The target is the bacterial WhiE protein I.

Target sequence: MSVSEVETPGGGLRILFFARVAEGGEADFLAAYERIRHKVAQAPGHVLDQLCQSPVDPREWLITSEWETPAHYQTWANGHRFSELSDPIVETTVSREHRPYLVRRSTT

Starting binder: GMTFDEAKEVYNEVVKENPDLTPEQKLQLTFFVFKNFFDKKIGGKKKVTKEELRKALEERVKRIKQ

Modelled complex:
């Protein structure tokens, strides 16, 4: 299948989660992400999840996810306790920031 | 101080009281809570009461609905 045959999804929500991992915390941070990634991927409306590491500052990490709509994300966020999913992330990071973006254009 | 789960409980109460909020408007409230109770340079929790948080969220709802 060529790239020209793939339709670009419209109107989604992208969440950027920036984290600075504590010195010595990388293995535990990765383990925390591994525990949740497939569970989140099963949520209705979840499109994509990527774990990224900065090539210029290896303690800086980014988890980016895309949802079909804001409503899908909100339903998922309301349907679970954040402490069960987030406590391992909090314990392994020294700073954290969430930034939401509505997807206005996509090119494949 | 208040835990993130306790802040989420207050958020849910405010959202229930404002059924006309759109999903996008709910996102604004959700990320306001993240900014104040989860997203931190050091990961600390803010020292606010449930009543102070409810008042702040209600003020935010008013601004969102303008």
């Amino acid at each position: 299948m060529s790239v020209s045959e793939v339709e670009t999804p419209g109107g989604g929500l992208r969440i950027l989660f920036f984290a600075r991992v504590a010195e010595g915390g990388e293995a535990d941070f990765l383990a925390a992400y591994e525990r949740i990634r497939h569970k989140v991927a099963q949520a209705p409306g979840h499109v994509l999840d990527q774990l990224c590491q900065s090539p210029v500052d290896p303690r800086e990490w980014l988890i980016t996810s895309e949802w079909e709509t804001p409503a899908h994300y909100q339903t998922w966020a309301n349907g679970h306790r954040f402490s069960e999913l987030s406590d391992p992330i909090v314990e392994t990071t020294v700073s954290r920031e969430h930034r939401p973006y509505l997807v206005r254009r996509s090119t494949t | 101080g208040m835990t993130f789960d306790e802040a989420k409980e207050v958020y849910n109460e405010v959202v229930k009281e404002n059924p006309d909020l759109t999903p996008e408007q709910k996102l604004q409230l959700t990320f306001f809570v993240f900014k104040n109770f989860f997203d931190k340079k050091i990961g600390g929790k803010k020292k606010v009461t449930k009543e102070e948080l409810r008042k702040a969220l209600e003020e935010r709802v008013k601004r969102i609905k303008q």

Nothing here was measured: every structure and every effect on binding is a computed prediction.

## Round 1

What does Glu24Lys/Leu27Lys, in the binder's second helix, do to the starting design?

Result: The pair is predicted to diminish binding sharply, and the starting design remains the incumbent. Binder Leu27 rests against target Leu13 and Tyr73, while binder Glu24 only grazes target Pro70. The variant cannot be placed reliably, so its contacts are unknown. Putting a charge into a hydrophobic contact is a plausible cause.

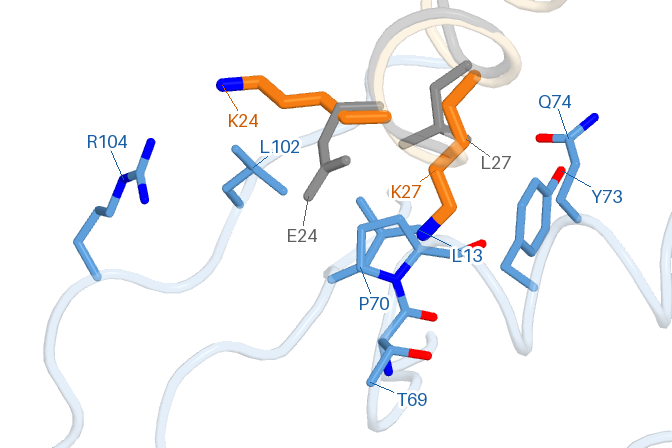
Glu24Lys/Leu27Lys overlaid on the earlier pose near target Leu13, Pro70 and Tyr73, with old side chains gray, new ones orange and target residues blue. Throughout, dashed lines are the polar contacts of just the one model drawn; only those that persist from model to model count as bonds in the text.

## Round 2

How does Glu9Asp/Thr30Asp fare, with a new aspartate in each of the first two helices?

Result: It comes out ahead in the prediction and becomes the incumbent. Binder Glu9 had no lasting contact, but the shorter Asp9 forms a salt bridge with target Arg81. Binder Asp30 keeps the threonine's hydrogen bond to target Gln74. The new charge pair may explain the gain, which comes despite binder Lys8 losing its bonds to the target backbone.

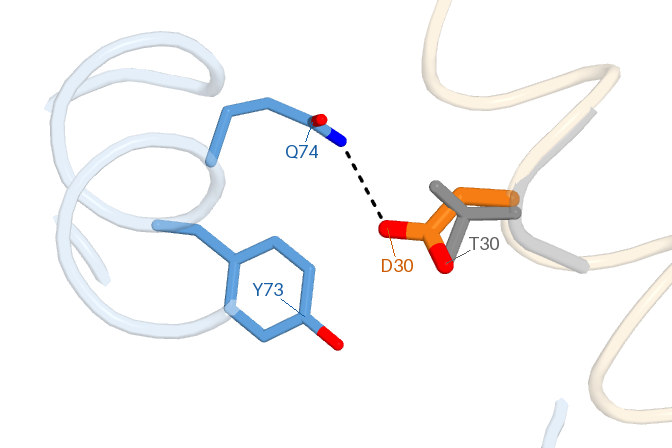
Thr30Asp beside target Tyr73 and Gln74.

## Round 3

What follows from Phe31Val/Asp39Glu, in helix 2 and the loop after it?

Result: Predicted binding is reduced, and the edits are dropped. Binder Phe31 lies against target Ile15, Tyr73, His98 and Pro100, whereas the small valine reaches only Pro100. Binder Asp39 hydrogen-bonds to both the backbone and side chain of target His98. The longer glutamate loses those bonds and sits near the like charge of target Glu97. Either edit could be responsible.

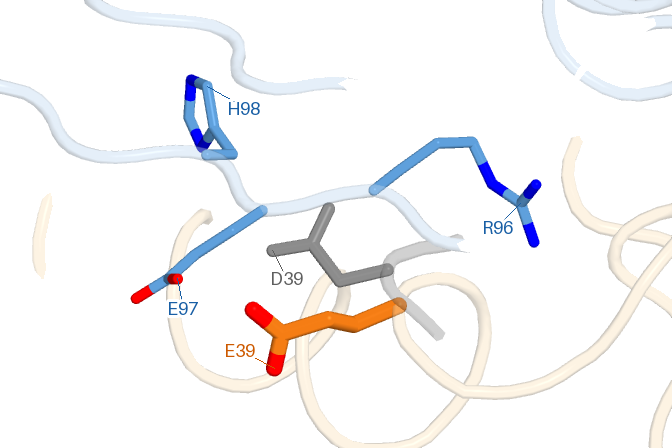
Asp39Glu with target Arg96, Glu97 and His98.

## Round 4

How does helix 2 respond to Phe31His/Phe34Met?

Result: This variant comes out behind in the prediction, so the incumbent stands. Binder His31 retains only target Pro100 of the phenylalanine's partners. Binder Met34 still meets target His98 but gives up target Phe82. The binder also shifts, and its Phe38 and Lys40 lose backbone hydrogen bonds to target Arg96. The two large, nonpolar rings probably help seat the helix.

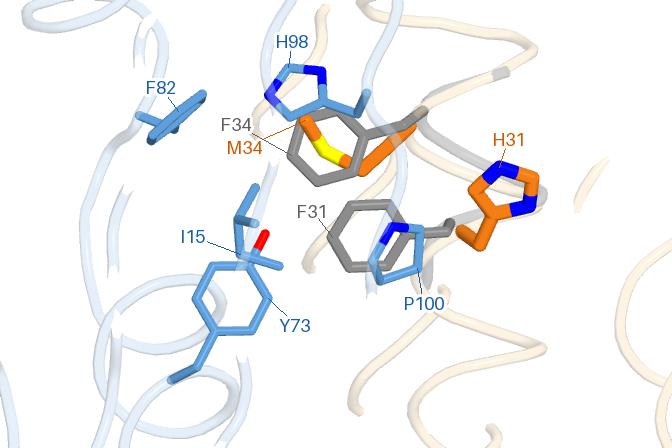
Phe31His/Phe34Met among target Ile15, Tyr73, Phe82, His98 and Pro100.

## Round 5

What is the effect of Pro23Ala/Asp30Asn, both in helix 2?

Result: The pair is expected to reduce affinity and is set aside. Binder Pro23 sits against target Pro70 and Ala71, which alanine merely brushes. Binder Asn30 loses the hydrogen bond to target Gln74 that both threonine and aspartate made. Both sites loosen, and their shares of the cost cannot be separated here.

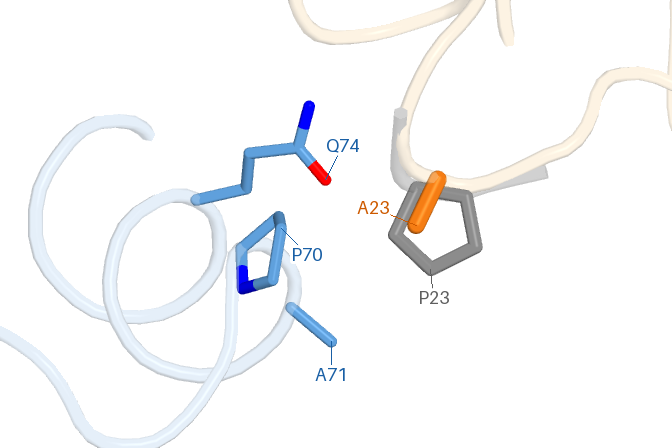
Pro23Ala near target Pro70, Ala71 and Gln74.

## Round 6

What happens when Glu24Tyr/Asp39Phe trades two acids for aromatic rings, in helix 2 and the loop?

Result: Predicted binding is greatly reduced, and neither edit is kept. In the incumbent, Glu24 lies against target Pro70 and Leu102, and Asp39 bonds to target His98. The variant has no dependable pose to inspect, although a phenylalanine side chain cannot supply the aspartate's hydrogen bonds.

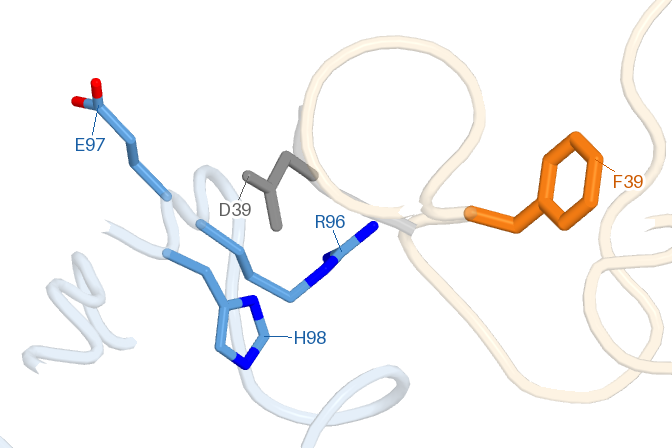
Asp39Phe overlaid on the earlier pose beside target Arg96, Glu97 and His98.

## Round 7

Where does the loop pair Lys40Gln/Ile42Val leave the design?

Result: Predicted binding is essentially unchanged, and the incumbent stays. Binder Gln40 preserves the lysine's backbone-to-backbone hydrogen bond with target Arg96 and adds a side-chain bond to it. Binder Ile42 touched target Ser95, while valine just skims target Val94. An extra hydrogen bond need not bring a net gain.

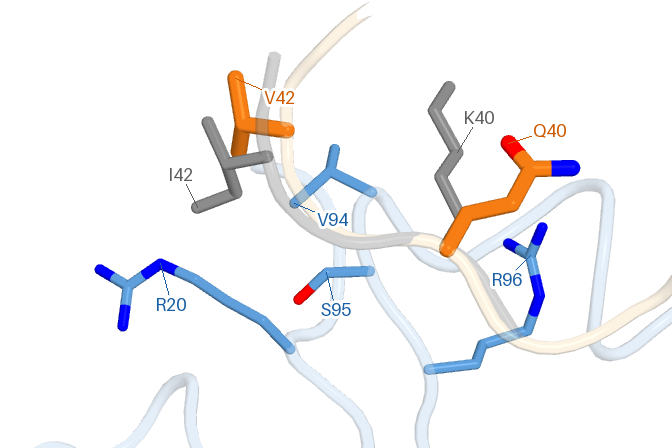
Lys40Gln/Ile42Val with target Arg20, Val94, Ser95 and Arg96.

## Round 8

What does Pro23Val/Phe31Asn do in helix 2?

Result: It falls far behind in the prediction and is discarded. No trustworthy placement emerges to show what becomes of binder Pro23's contacts with target Pro70 and Ala71. A small, polar asparagine probably cannot replace binder Phe31 on the largely hydrophobic patch around target Ile15 and Tyr73, though the valine may also contribute.

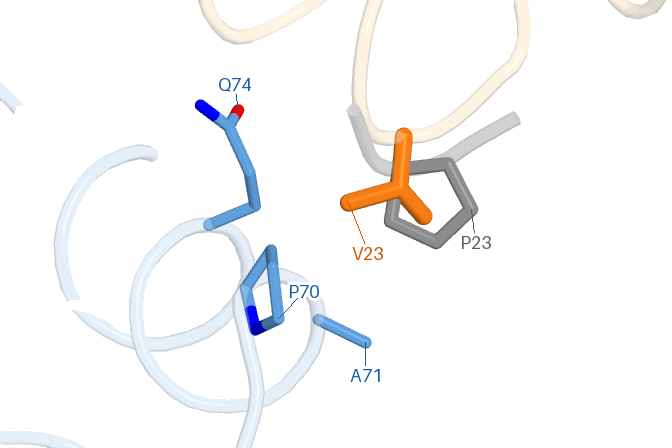
Pro23Val beside target Pro70, Ala71 and Gln74.

## Round 9

How does Pro23Ile/Asp39Ser, in helix 2 and the loop, compare with the incumbent?

Result: It is predicted to diminish binding and is not carried forward. Binder Ile23 maintains the proline's contacts with target Pro70 and Ala71. Binder Ser39, however, loses the bonds to target His98, and neighbouring binder Phe38 parts from target Phe17 and Ser86. That makes the loop edit the likelier cause.

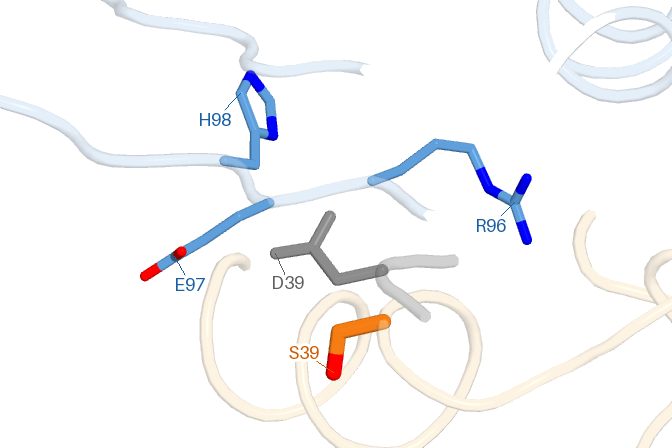
Asp39Ser near target Arg96, Glu97 and His98.

## Round 10

What if the same serine accompanies a helix 1 edit, as Glu6Gln/Asp39Ser?

Result: Predicted binding is reduced, leaving the incumbent in place. Binder position 6 makes no consistent target contact as either residue. Binder Ser39 makes none either, so the aspartate's bonds to target His98 are gone. With the other edit uninvolved in the interface, this points more clearly to a need for binder Asp39.

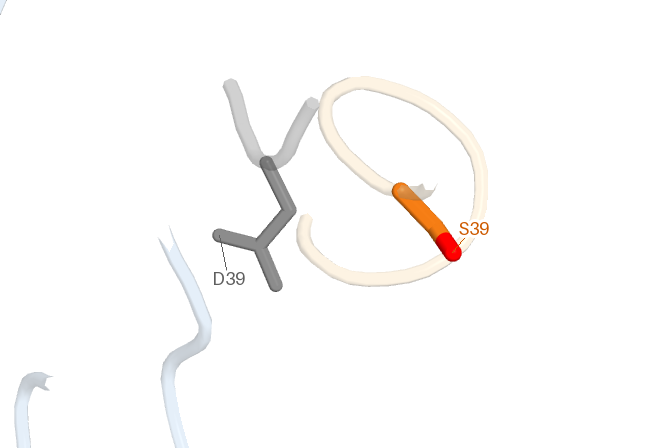
Asp39Ser with the old binder overlaid on the new pose, and no target residue near enough to draw.

## Round 11

How does Glu24Tyr/Asp39Gln play out across helix 2 and the loop?

Result: The edits are expected to reduce affinity and are dropped. Binder Tyr24 keeps target Leu102 but loses target Pro70, and binder Gln39 forms neither of the bonds to target His98. This variant differs from the one in round 6 only at position 39, so glutamine appears better tolerated there than phenylalanine.

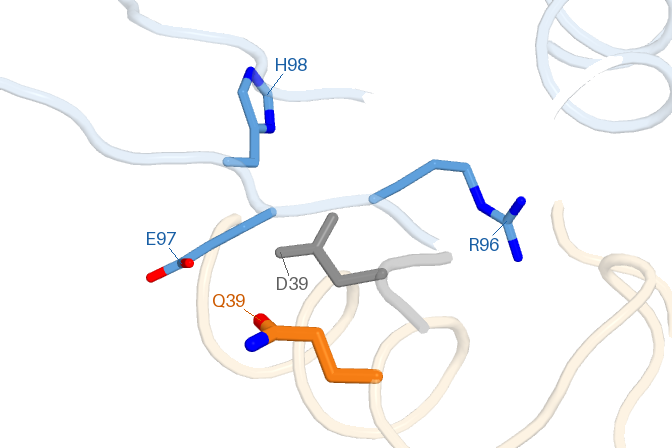
Asp39Gln alongside target Arg96, Glu97 and His98.

## Round 12

What comes of Phe4Leu/Asp39Glu, two conservative edits in helix 1 and the loop?

Result: The variant comes out behind in the prediction and is not kept. Binder Leu4 meets target Phe82, as the phenylalanine did. Binder Glu39 finds no stable partner, and binder Lys40 loses its backbone bond to target Arg96. Charge alone seems insufficient at position 39, where side-chain length probably matters too.

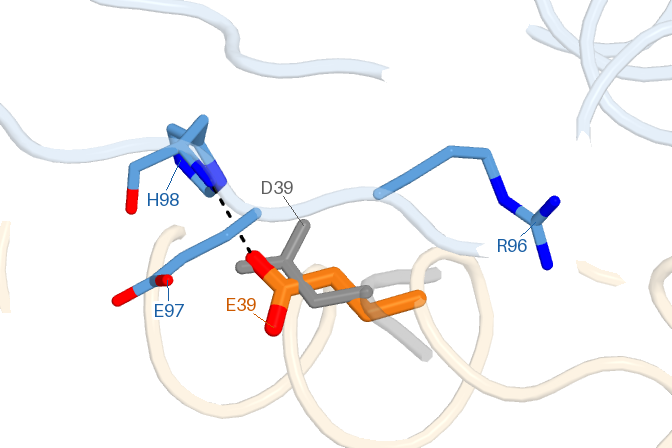
Asp39Glu next to target Arg96, Glu97 and His98.

## Round 13

What does Tyr11Trp/Phe34Gln, in helices 1 and 2, do to the prediction?

Result: It is predicted to diminish binding greatly, and the incumbent holds. Binder Trp11 lies against target Gln74, Asn78 and Arg81 but lacks the tyrosine's hydrogen bond to Gln74. Binder Gln34 still touches target Phe82 and His98, even bonding to the latter. Meanwhile, binder Asp5 loses its salt bridge to target Arg81. The lost polar links and the missing ring at position 34 may outweigh the new contacts.

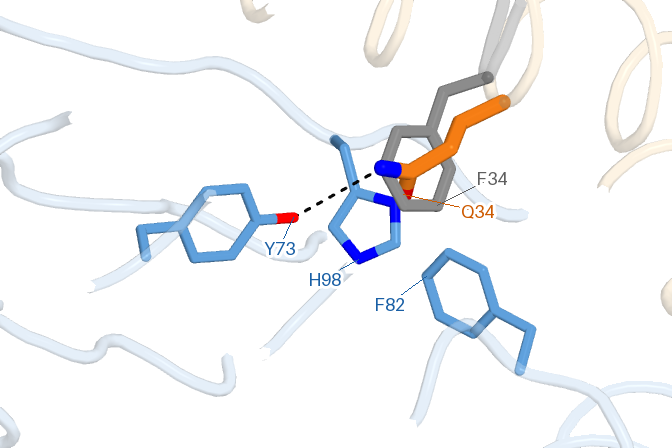
Phe34Gln among target Tyr73, Phe82 and His98.

## Round 14

How does the design fare with Tyr11Lys/Lys41Leu, in helix 1 and the loop?

Result: The pair is predicted to boost binding greatly, giving a new incumbent. Binder Lys11 hydrogen-bonds to target Asn78, where tyrosine bonded to target Gln74. Binder Lys41 hardly reached target Ser95, but Leu41 bonds through its backbone to target Arg96. Binder Lys8 also regains its bonds to the backbone of target Ala77 and His80, and binder Asn12 bonds to target Asn78. This wider polar network plausibly explains the gain, though neither edit can be credited alone.

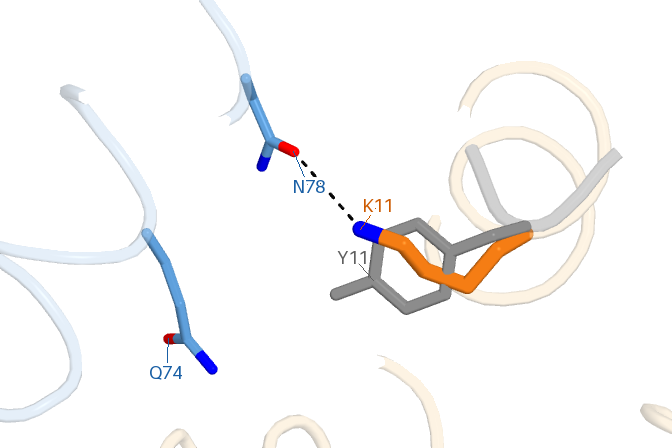
Tyr11Lys with target Gln74 and Asn78.

## Round 15

What is the effect of Asp5Asn/Phe38Ser, in helices 1 and 2?

Result: Predicted binding is sharply reduced, and both edits are rejected. Binder Phe38 nestles among target Phe17, Phe82, Ser86, Val90, Arg96 and His98, whereas serine only grazes Arg96. Neutral Asn5 on the binder gives up the salt bridge to target Arg81 and the hydrogen bonds to target Ser83. The binder shifts, perhaps because a hydrophobic anchor and a polar one weaken together.

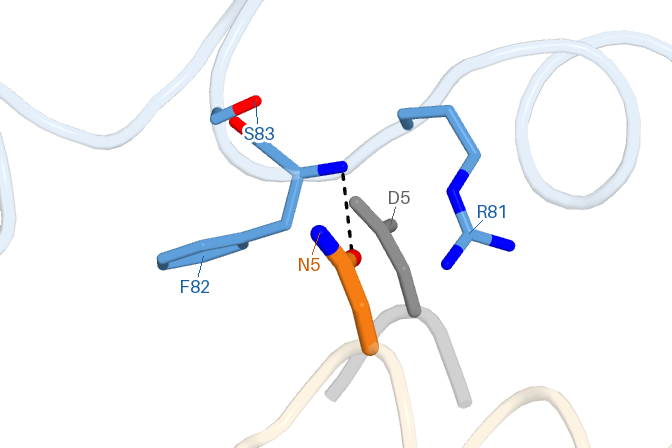
Asp5Asn beside target Arg81, Phe82 and Ser83.

## Round 16

Where does Phe4Ser/Asp30Glu, on the same two helices, stand against the incumbent?

Result: It comes out far behind in the prediction and is dropped. Binder Ser4 still touches target Phe82 but offers much less nonpolar surface than a ring. The longer Glu30 on the binder bonds to target Tyr73 instead of Gln74. Binder Asp9 and Asn12 also lose their links to target Arg81 and Asn78, respectively, suggesting that helix 1 sits less well.

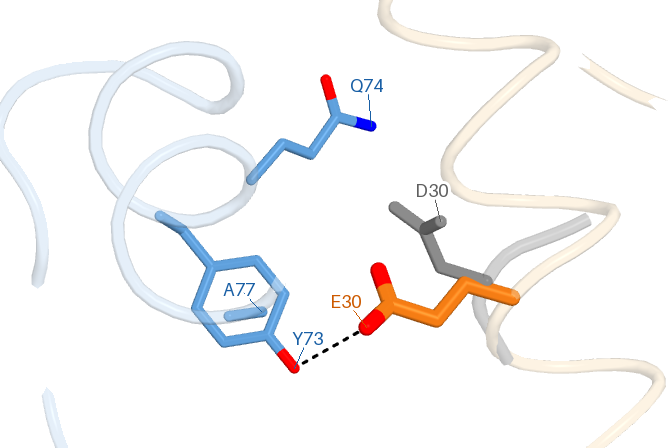
Asp30Glu near target Tyr73, Gln74 and Ala77.

## Round 17

What happens with Pro23Ala/Ile42Asn, in helix 2 and the loop?

Result: The pair is expected to enhance affinity, and this variant becomes the incumbent. Binder Pro23 by now makes a backbone hydrogen bond to target Gln74; alanine keeps it and adds contact with target Ala71. Binder Asn42 lightly touches target Val94 and Arg96, where isoleucine had no regular partner. These small changes do not clearly explain the gain. Pro23Ala also appeared in round 5, so that loss may reflect Asp30Asn or the different background.

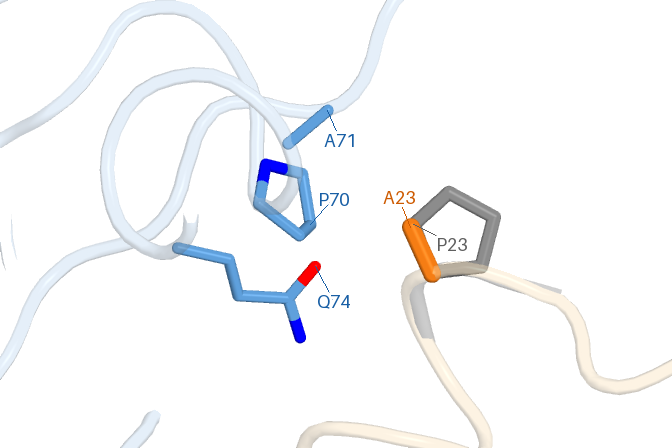
Pro23Ala with target Pro70, Ala71 and Gln74.

## Round 18

How does Phe34Lys/Phe37Val fare in helix 2?

Result: Predicted binding is reduced, and the incumbent is retained. Binder Lys34 hydrogen-bonds to target Tyr73 and stays against target His98, but loses the ring's contact with target Phe82. Binder position 37 has no persistent contact before or after. Binder Asn12 and Ala23 also lose their hydrogen bonds. Removing the ring at position 34 is the likelier cause, consistent with the methionine and glutamine variants.

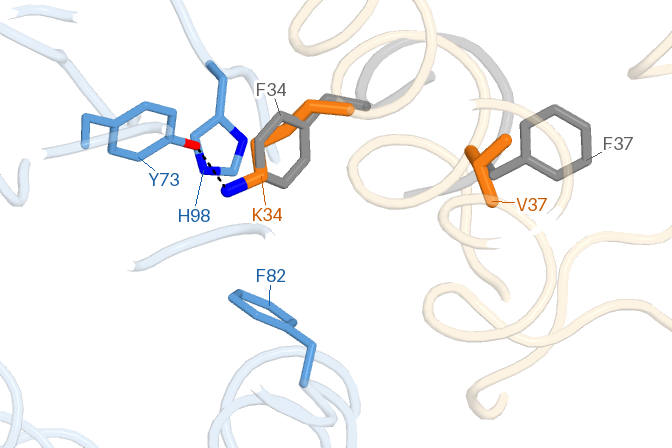
Phe34Lys/Phe37Val near target Tyr73, Phe82 and His98.

## The overall best design

The design from round 17 comes out far ahead of the start in the prediction, with a confidently modelled interface. It carries Glu9Asp/Thr30Asp, Tyr11Lys/Lys41Leu and Pro23Ala/Ile42Asn.

Final binder: GMTFDEAKDVKNEVVKENPDLTAEQKLQLDFFVFKNFFDKLNGGKKKVTKEELRKALEERVKRIKQ

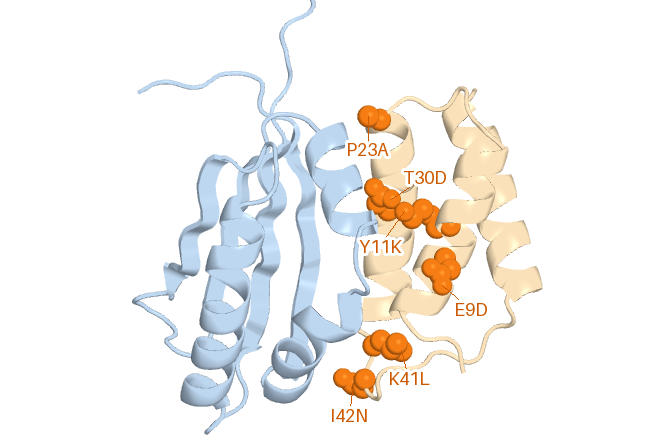
The whole final complex, with the target pale blue, the binder pale orange and side chains that differ from the start as orange spheres.

## What this target wants

Because the edits came in pairs, preferences at single positions are inferences. The predictions favor a hydrophobic face on binder helix 2: Leu27 against target Leu13 and Tyr73, and phenylalanines at 31, 34 and 38 covering target Ile15, Phe17, Phe82 and His98. On helix 1, they favor keeping binder Phe4 against target Phe82.

Around this core, they favor polar side chains of suitable reach. Binder Asp5 and Asp9 engage target Arg81 through Ser83, binder Lys8 bonds to the target backbone, and binder Lys11 and Asn12 meet target Asn78. Aspartate suits binder position 30, facing target Gln74, and especially position 39, facing target His98, while the binder's loop backbone bonds to target Arg96. Binder positions 40 and 42 appear more permissive.

The predictions argue against shrinking the aromatic anchors, placing polar or charged residues on the hydrophobic face, and replacing binder Asp30 or Asp39, even with glutamate.